# Editing an antibody Fv against a Spongiibacter DUF3081 protein

The target, a DUF3081 domain-containing protein from Spongiibacter: MEKRKFRPAELLRSFELVQQYGVASSDSWGREYGPIKVSSGIDGYTITLENRRASVTVNFHNTLSFSTTDRAALESLHRDIANVSRELNEVA

The starting Fv: VH: EVQLVQSGAEVKKPGASVKVSCKASGYNFEAYFIHWVRQAPGQGLEWIGGINPRLGKAFYRRKFQGRVTMTADTSTSTVYMELSSLRSEDTAVYYCARGDGGFGLFEYWGQGTLVTVSS VL: DVQVTQSPSSLSASVGDRVTITCRSSESVINEDDFEQLSWYLHKPGKAPQLLIYEASIRESGVPDRFSGSGSGTDFTLTISSLQPEDFATYYCQQGKHTPPTFGQGTKVEIK

Computed backbone of the complex, before any changes:
Amino acid sequence: MEKRKFRPAELLRSFELVQQYGVASSDSWGREYGPIKVSSGIDGYTITLENRRASVTVNFHNTLSFSTTDRAALESLHRDIANVSRELNEVA
Amino acid sequence: EVQLVQSGAEVKKPGASVKVSCKASGYNFEAYFIHWVRQAPGQGLEWIGGINPRLGKAFYRRKFQGRVTMTADTSTSTVYMELSSLRSEDTAVYYCARGDGGFGLFEYWGQGTLVTVSS
Amino acid sequence: DVQVTQSPSSLSASVGDRVTITCRSSESVINEDDFEQLSWYLHKPGKAPQLLIYEASIRESGVPDRFSGSGSGTDFTLTISSLQPEDFATYYCQQGKHTPPTFGQGTKVEIK
């Protein structure tokens, strides 16, 4: 179904773009670009993308964990990730 | 709070160049594109281009390609737009604006810089 | 370049009136993630443009409830439910799906 969904492969690509083209975060671990911060989990197998309202974590077997069930927060996160990825793909 | 503060008004003769500055504050300067948009008298808004300040990589609207140069100075959190070979139709208010990704949204704007090109 | 056309080009209205402005894009502005890349701005002489609505229908923080946006694909509407004295301005729609981003020609809302 081609509805608005978080897709693990697209999240991993977005993580890579922010790791490579983003900047060091001043107030947290990891790197940021625009409203998005990215980080790796302590276990070395997970990645997290977050904005101020929500986060999504891609787990070892590509399952997704979310910080909230709030639909508006998750939509804002999806929008921010998509916009950041689009912009960073232009500079790649 | 996010602020974009531009340099003052300029009066130029045809054939000259103008360089407008846009100083950013209140956010991580290197984490966002800065775009330039102008409005000629009696006309609508027109996108000129944008720059990624961290990489210094700029993208220009085709009609300005070859006449416009955008640069960034990360040490002063300032973006510059230089427009050369000025013509009377370049008379406009020039705005800088912060993007939020994908060239599609301009959430914060500078106060504008009037550039007048006259003989 | 994608053409963005507003209607009307100008209108006269009184405080308290309901105002409707339309915007048509020559190409669809839905991106691959199903977001409508269509924004509305308010612009007063001597001031910077102010973002009102993004993604066709989402109000920017601090924008009053009387402003609403709707539409999909190529056809969009900005509605001001009860016009206030500070709302007399020129309104622009802007598509952000296609490069270059392009603006409508503007709609001037004047006091009657």
């Amino acid at each position: 179904m081609e509805k608005r969904k978080f897709r693990p492969a697209e999240l991993l690509r977005s993580f890579e773009l922010v790791q490579q083209y983003g900047v060091a975060s001043s107030d947290s671990w990891g790197r940021e670009y625009g409203p998005i911060k990215v980080s790796s989990g302590i276990d070395g197998y997970t990645i997290t993308l977050e904005n101020r309202r929500a986060s999504v974590t891609v787990n070892f077997h590509n399952t997704l964990s979310f910080s909230t069930t709030d639909r508006a927060a998750l939509e804002s996160l999806h929008r921010d990730i998509a916009n950041v990825s689009r912009e960073l793909n232009e500079v790649a | 709070e996010v602020q974009l503060v531009q340099s003052g008004a300029e009066v130029k003769k045809p054939g000259a160049s103008v360089k407008v500055s846009c100083k950013a504050s209140g956010y991580n300067f290197e984490a966002y594109f800065i775009h330039w948009v102008r409005q000629a008298p009696g006309q609508g808004l027109e996108w000129i281009g944008g720059i990624n300040p961290r990489l210094g990589k700029a993208f220009y609207r085709r009609k300005f390609q070859g006449r416009v140069t955008m640069t960034a100075d990360t040490s002063t959190s300032t973006v510059y737009m230089e427009l050369s070979s000025l013509r009377s139709e370049d008379t406009a208010v020039y705005y800088c604006a912060r993007g939020d990704g994908g060239f599609g949204l301009f959430e914060y704007w500078g106060q504008g810089t009037l550039v007048t090109v006259s003989s | 370049d994608v053409q963005v056309t507003q209607s009307p080009s100008s209108l006269s209205a009184s405080v308290g009136d309901r105002v409707t402005i339309t915007c048509r894009s020559s190409e669809s502005v839905i991106n691959e993630d199903d977001f409508e890349q269509l924004s509305w701005y308010l612009h007063k002489p001597g001031k910077a443009p102010q973002l009102l609505i993004y993604e066709a229908s989402i109000r920017e923080s601090g924008v009053p409830d009387r402003f609403s946006g709707s539409g999909s694909g190529t056809d969009f509407t900005l509605t001001i439910s009860s016009l206030q004295p500070e709302d007399f301005a020129t309104y622009y729609c802007q598509q952000g799906k296609h490069t270059p981003p392009t603006f409508g020609q503007g709609t001037k809302v004047e006091i009657k």

The site had two parts. One was a stretch of the target from Tyr21 to Pro35, mostly loop and strand, met by CDR-H1 and CDR-H2. The other was a helical face from His78 to Val91, with VL at the His78 end and VH at the Val91 end. Numbering runs sequentially along each chain and follows no antibody scheme.

Every structure here was predicted, and every effect reflects a computed rating of the interface, not a measurement. Each step was made on, and compared with, the best design up to that point, called the parent.

## Step 1: VH N52Q

With VH N52Q, predicted binding was much stronger, and the variant became the parent. In CDR-H2, Asn52 had rested against target Val91, whereas Gln52 lay against target Tyr33. Glutamine keeps the amide and adds one methylene, so the extra reach probably let it settle on the aromatic side chain. Target Val91 still had other VH residues around it.

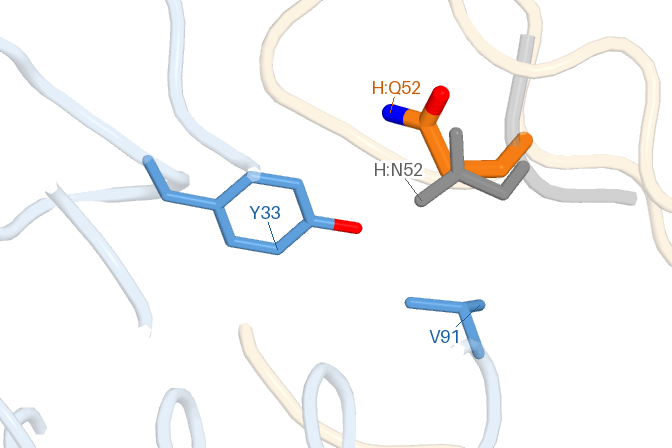
VH N52Q with target Tyr33 and Val91, showing the old side chain in gray, the new one in orange and target residues in blue. Throughout, dashed lines are the polar contacts of just the one model drawn; only those that persist from model to model count as bonds in the text.

## Step 2: VH G101L

VH G101L ranked lower than the parent and was set aside. Gly101, in CDR-H3, had formed a hydrogen bond between its backbone and that of target Val84. Leu101 lost this bond and only grazed target Glu87. Elsewhere, VL Ile58 gained contact with target Arg79, and VH Phe59 left target Glu90. Glycine allows a backbone to approach very closely, and there was probably too little room for leucine in that arrangement.

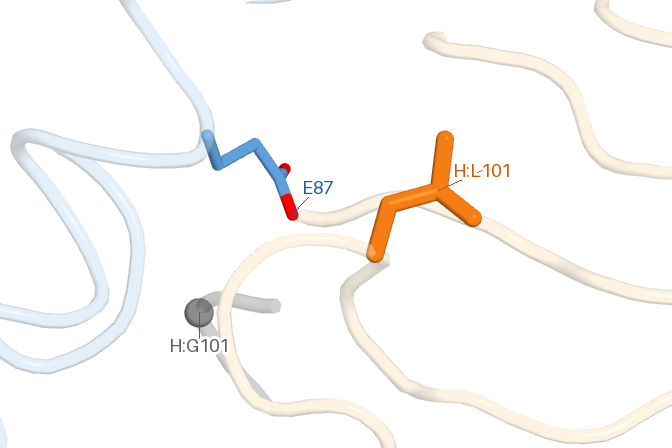
VH G101L near target Glu87, with the old binder laid onto the new pose.

## Step 3: VH N28G

VH N28G made predicted binding much weaker, so the asparagine stayed. This CDR-H1 residue had been hydrogen-bonded to target Glu32, while Gly28 kept no consistent contact with the target. VH Phe59 also lost its contact with target Val91. An amide is a good donor to a carboxylate, and its removal likely cost an anchor. Glycine may have loosened the loop as well.

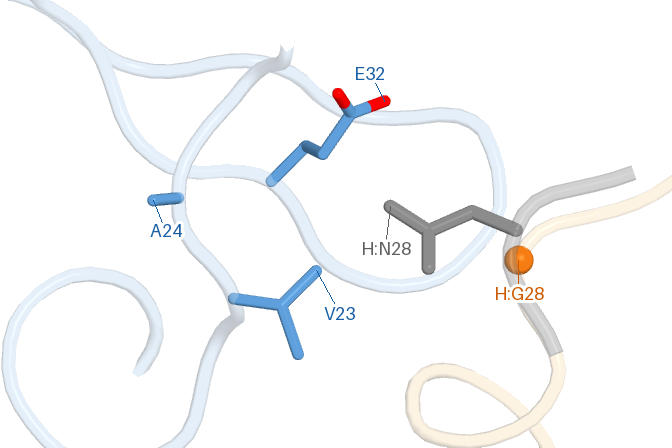
VH N28G beside target Val23, Ala24 and Glu32.

## Step 4: VL D34E

The ranking was essentially unchanged by VL D34E, and the parent was retained. Asp34 in CDR-L1 had leaned on target Arg4, and the longer Glu34 merely brushed target Met1 and Arg4.

Other contacts shifted too. VL Asp33 gained a hydrogen bond to target His78, and the backbone of VL Lys97 gained one to target Arg86. Meanwhile, that arginine lost its contact with VL Asn31 and its salt bridge with VL Glu32, and VH Phe103 left target Glu90. With the charge conserved, these exchanges may have roughly cancelled.

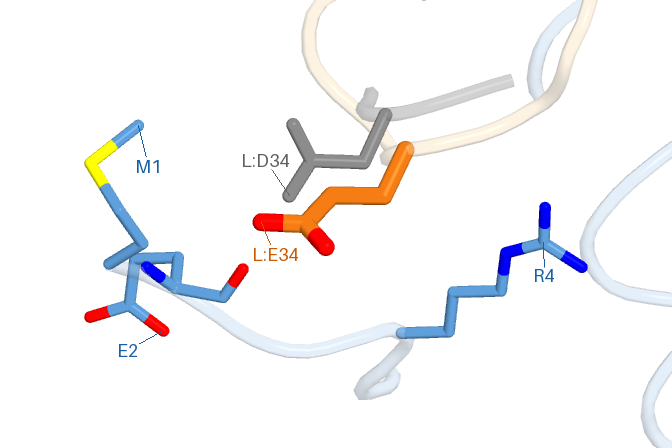
VL D34E with target Met1, Glu2 and Arg4.

## Step 5: VH Y32E

VH Y32E ranked far worse and was dropped. Tyr32 in CDR-H1 had lain against target Gly34 and formed a hydrogen bond to its backbone. The glutamate variant could not be placed reliably on the target, so it offered no new contacts to interpret. A target glycine leaves the backbone exposed for a flat ring to cover, and a flexible, charged side chain was presumably a poor substitute.

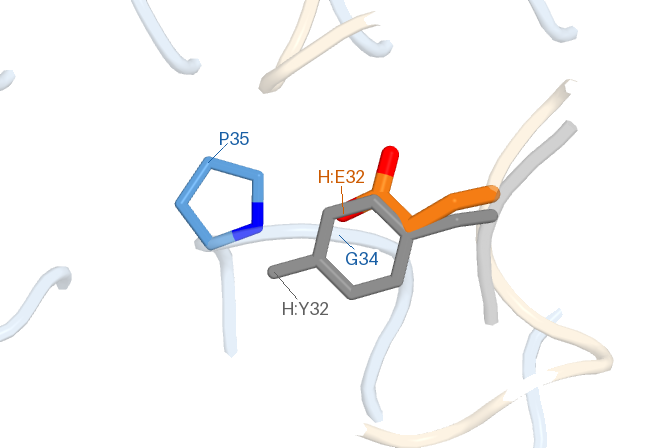
VH Y32E with target Gly34 and Pro35.

## Step 6: VH F59H

Predicted binding was weaker with VH F59H, which was not kept. Phe59 in CDR-H2 had contacted target Glu90 and Val91, but His59 only skimmed the glutamate. The smaller, more polar ring probably suited the valine's hydrophobic surface less well.

Changes around target Arg86 may also have contributed. It gained a hydrogen bond with VL Gln37 but lost contact with VL Asn31, along with salt bridges to VL Glu32 and Asp33.

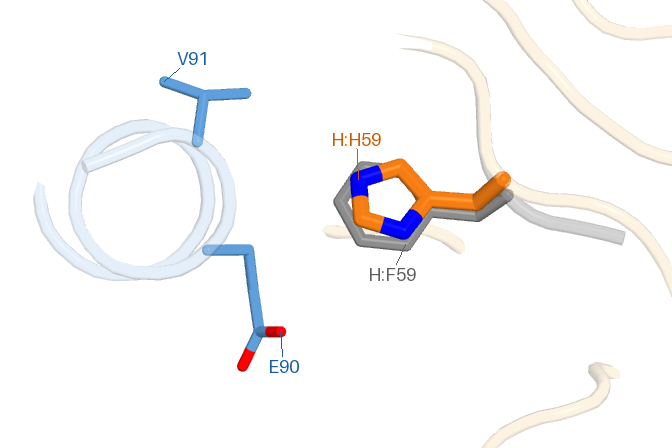
VH F59H next to target Glu90 and Val91.

## Step 7: VH A31L

VH A31L ranked far lower, leaving the parent in place. Ala31 in CDR-H1 had sat against target Tyr33 while its backbone made a hydrogen bond with the backbone of target Gly34. With leucine, the prediction gave no dependable binding arrangement. The likely reason, judging from the parent alone, is crowding: two backbones that close can leave room for a methyl group but not a large branched side chain.

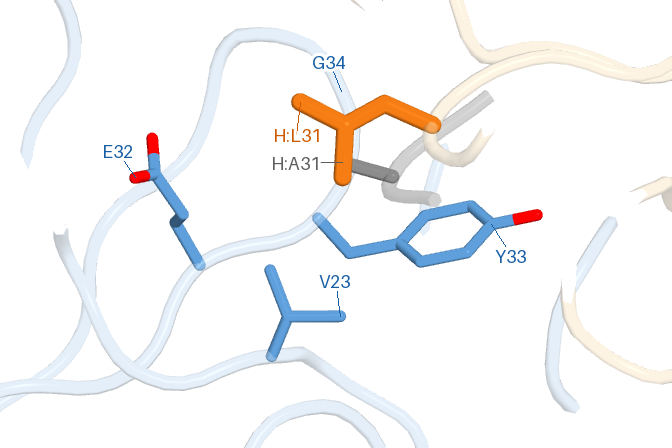
VH A31L with target Val23, Glu32, Tyr33 and Gly34.

## Step 8: VH D100S

VH D100S ranked higher and joined N52Q in the parent. Asp100 in CDR-H3 had made only glancing contact with target Pro35 and Asn83, and Ser100 just brushed the proline, so the direct contacts did not explain the gain.

Elsewhere, the backbone of VH Phe103 formed a hydrogen bond to target Glu87 and VH Glu30 met target Val23, although VH Phe59 left target Glu90. One possibility is that removing a negative charge helped CDR-H3 settle beside an acidic part of the helix.

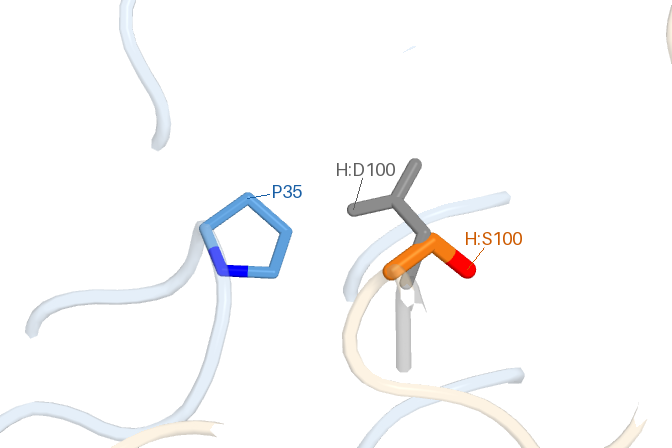
VH D100S near target Pro35.

## Step 9: VH R54K and VH G102Y

Together, VH R54K and G102Y gave stronger predicted binding, and both were carried forward. In CDR-H2, Lys54 kept the arginine's contact with target Val23 but lost its hydrogen bond to the backbone of target Gly22. A positive charge remained close to target Arg31. In CDR-H3, Tyr102 preserved the glycine's backbone hydrogen bond to target Glu87 and added packing against target Asn83.

VH Lys57 switched from packing against target Val91 to hydrogen bonding with its backbone. VL Glu32 and Phe35 gained contact with target Arg86 and Ala82, respectively, while VL Glu55 lost its packing against target Arg79. The added tyrosine surface is a plausible source of the gain, but neither edit was tested alone.

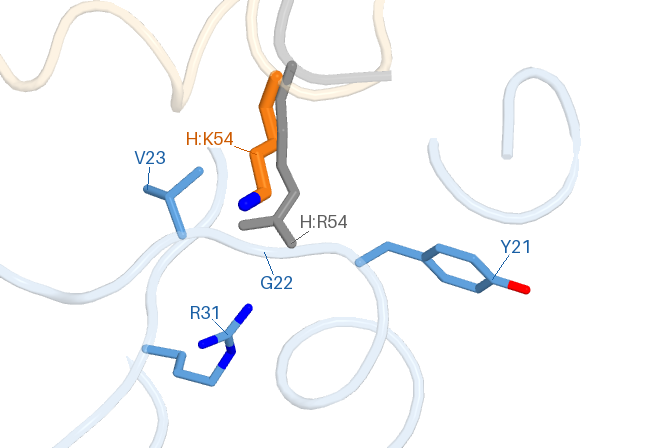
VH R54K with target Tyr21, Gly22, Val23 and Arg31.

## Step 10: VH F33H

VH F33H ranked far worse than the new parent and was discarded. Phe33 in CDR-H1 had spanned target Glu87 and Val91, one helical turn apart. His33 stayed against the glutamate and even formed a hydrogen bond to it, but no longer reached the valine.

Target Val91 also lost its contact with VH Phe59 and its backbone hydrogen bond with VH Lys57. The bond from VH Tyr102 to target Glu87 disappeared, while VH Tyr32 picked up target Pro35. A new polar contact apparently could not make up for disturbing the hydrophobic cluster around the valine.

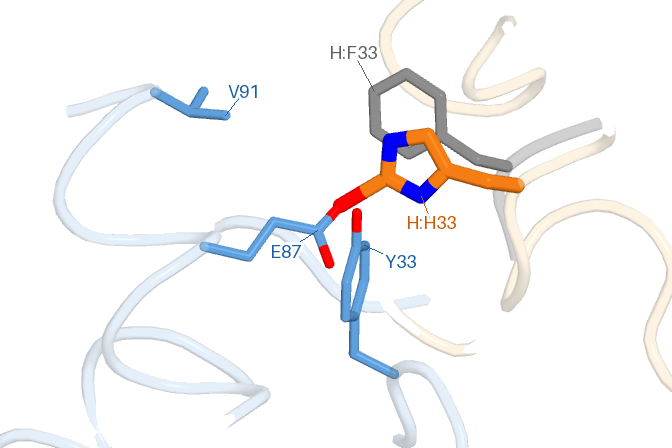
VH F33H among target Tyr33, Glu87 and Val91.

## Step 11: VH Y32L

After VH Y32L, predicted binding was much weaker, and the tyrosine was retained. In the parent, Tyr32 still covered target Gly34 and bonded to its backbone, but the leucine variant had no trustworthy placement. Since an uncharged replacement also did badly, the charge introduced in step 5 was probably not the whole problem. Leucine is hydrophobic, yet it has neither a flat ring nor a hydroxyl.

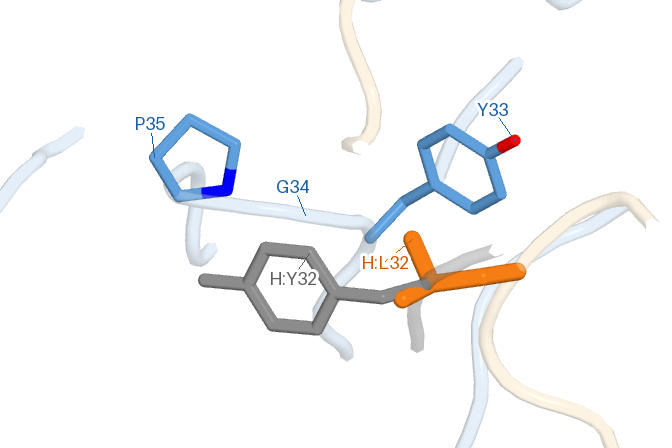
VH Y32L with target Tyr33, Gly34 and Pro35.

## Step 12: VH Y32W and VH G101T

The combination of VH Y32W and G101T ranked far lower, and neither edit was kept. Trp32 lay against target Gly34 and Pro35 but lacked the tyrosine's hydrogen bond to the target backbone. VH Gly101 had lightly touched target Gly34, Pro35, Asn83, Val84 and Glu87, right where the two parts of the site meet. Thr101 rested on target Asn83 alone.

The backbone bond from VH Phe103 to target Glu87 was lost, as was the contact of VL Phe35 with target Ala82. VL Glu32 traded packing for a salt bridge with target Arg86, and VH Lys57 and VL Glu55 regained packing. The missing bond at VH position 32, crowding at VH position 101, or both could account for the result.

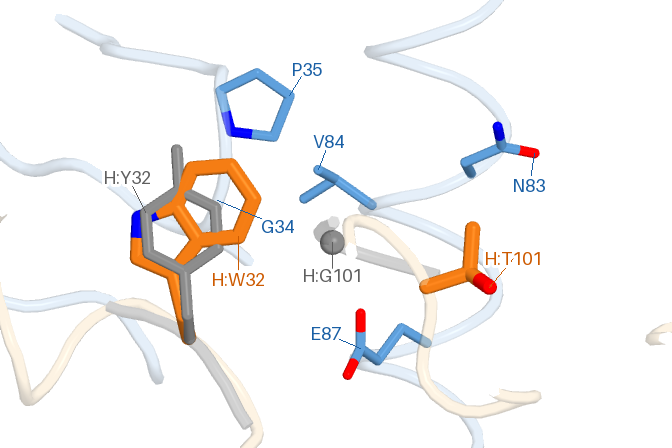
VH G101T and Y32W with target Gly34, Pro35, Asn83, Val84 and Glu87.

## Step 13: VH G101L

VH G101L, this time on the step 9 parent, made predicted binding much weaker and was again left out. In place of the glycine's light contacts with both parts of the site, Leu101 made a backbone hydrogen bond to target Glu87. VH Phe103 lost its own bond to that residue, and VH Tyr102 moved from target Asn83 to Glu90. This suggests that the side chain displaced CDR-H3 along the helix, consistent with the shortage of space inferred in step 2.

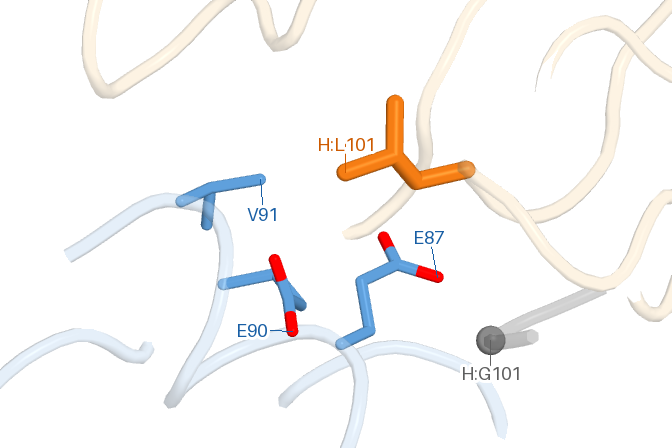
VH G101L with target Glu87, Glu90 and Val91, the old binder superimposed on the new pose.

## Step 14: VL F35R

VL F35R ranked worse, so the parent stood. Phe35 in CDR-L1 had covered target His78, Arg79, Ala82 and Asn83. Arg35 formed a hydrogen bond to target His78 and lay against target Arg4 and Arg79, putting its positive charge beside two others.

VL Asp33 also left target Ala82, and VL Glu55 lost a hydrogen bond to target Asn83 while gaining packing against target Arg79. VL Glu32 exchanged packing for a salt bridge with target Arg86. Charge repulsion and poorer coverage of the helix probably outweighed the new contacts.

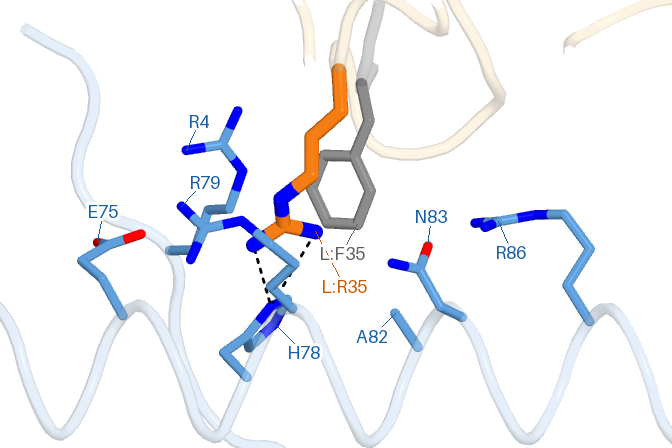
VL F35R with target Arg4, Glu75, His78, Arg79, Ala82, Asn83 and Arg86.

## Step 15: VH E30S and VH F59D

Predicted binding was much weaker with VH E30S and F59D, and the pair was not adopted. Ser30 in CDR-H1 touched target Val23, as the glutamate had. In CDR-H2, Phe59 had rested on target Val91, whereas Asp59 found no lasting partner. VH Lys54 gained a hydrogen bond to the backbone of target Gly22, but VL Glu32 lost packing with target Arg86, and VL Phe35 with target His78 and Ala82.

A carboxylate seems ill suited to a patch formed by target Val91 and Glu90, which would agree with step 6. Still, the two edits were not separated, so E30S may have contributed.

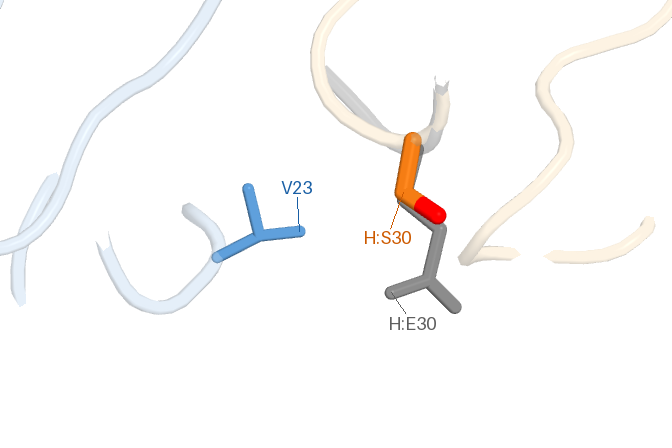
VH E30S beside target Val23.

## The final design

The best design was the one from step 9, carrying VH N52Q, R54K, D100S and G102Y with VL unchanged. It ranked far higher than the start, and its interface was predicted with confidence.

Its sequence: VH: EVQLVQSGAEVKKPGASVKVSCKASGYNFEAYFIHWVRQAPGQGLEWIGGIQPKLGKAFYRRKFQGRVTMTADTSTSTVYMELSSLRSEDTAVYYCARGSGYFGLFEYWGQGTLVTVSS VL: DVQVTQSPSSLSASVGDRVTITCRSSESVINEDDFEQLSWYLHKPGKAPQLLIYEASIRESGVPDRFSGSGSGTDFTLTISSLQPEDFATYYCQQGKHTPPTFGQGTKVEIK

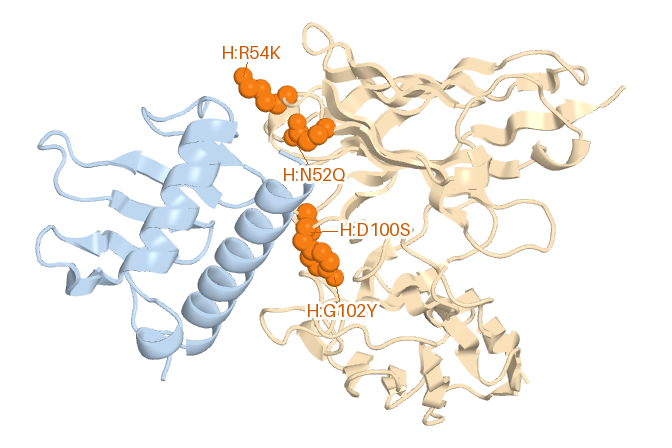
The whole final complex, with the target in pale blue, the binder in pale orange and side chains that differ from the start as orange spheres.

## What this target wants from a binder

Along target Glu32 to Gly34, the predictions favored a close fit with specific hydrogen bonds. That meant an amide at VH Asn28, a small side chain at VH Ala31, the ring and hydroxyl of VH Tyr32, and the reach of VH Gln52 toward target Tyr33.

On the helix, they favored nonpolar aromatic rings: VH Phe33 and Phe59 around target Val91, and VL Phe35 over target His78 to Asn83. Acidic VL Asp33 and Glu55 paired with target Arg86 and Arg79 in the final model, though neither was varied. CDR-H3 ranked best with a neutral Ser100, a compact Gly101 and backbone hydrogen bonds to target Glu87. The support for VH Tyr102 came only in combination with VH Lys54.

The predictions argued against adding bulk at VH 31 or 101, removing the side chain of VH Asn28, replacing VH Tyr32, making VH 33 or 59 polar, and placing a positive charge at VL 35 beside the target's arginines.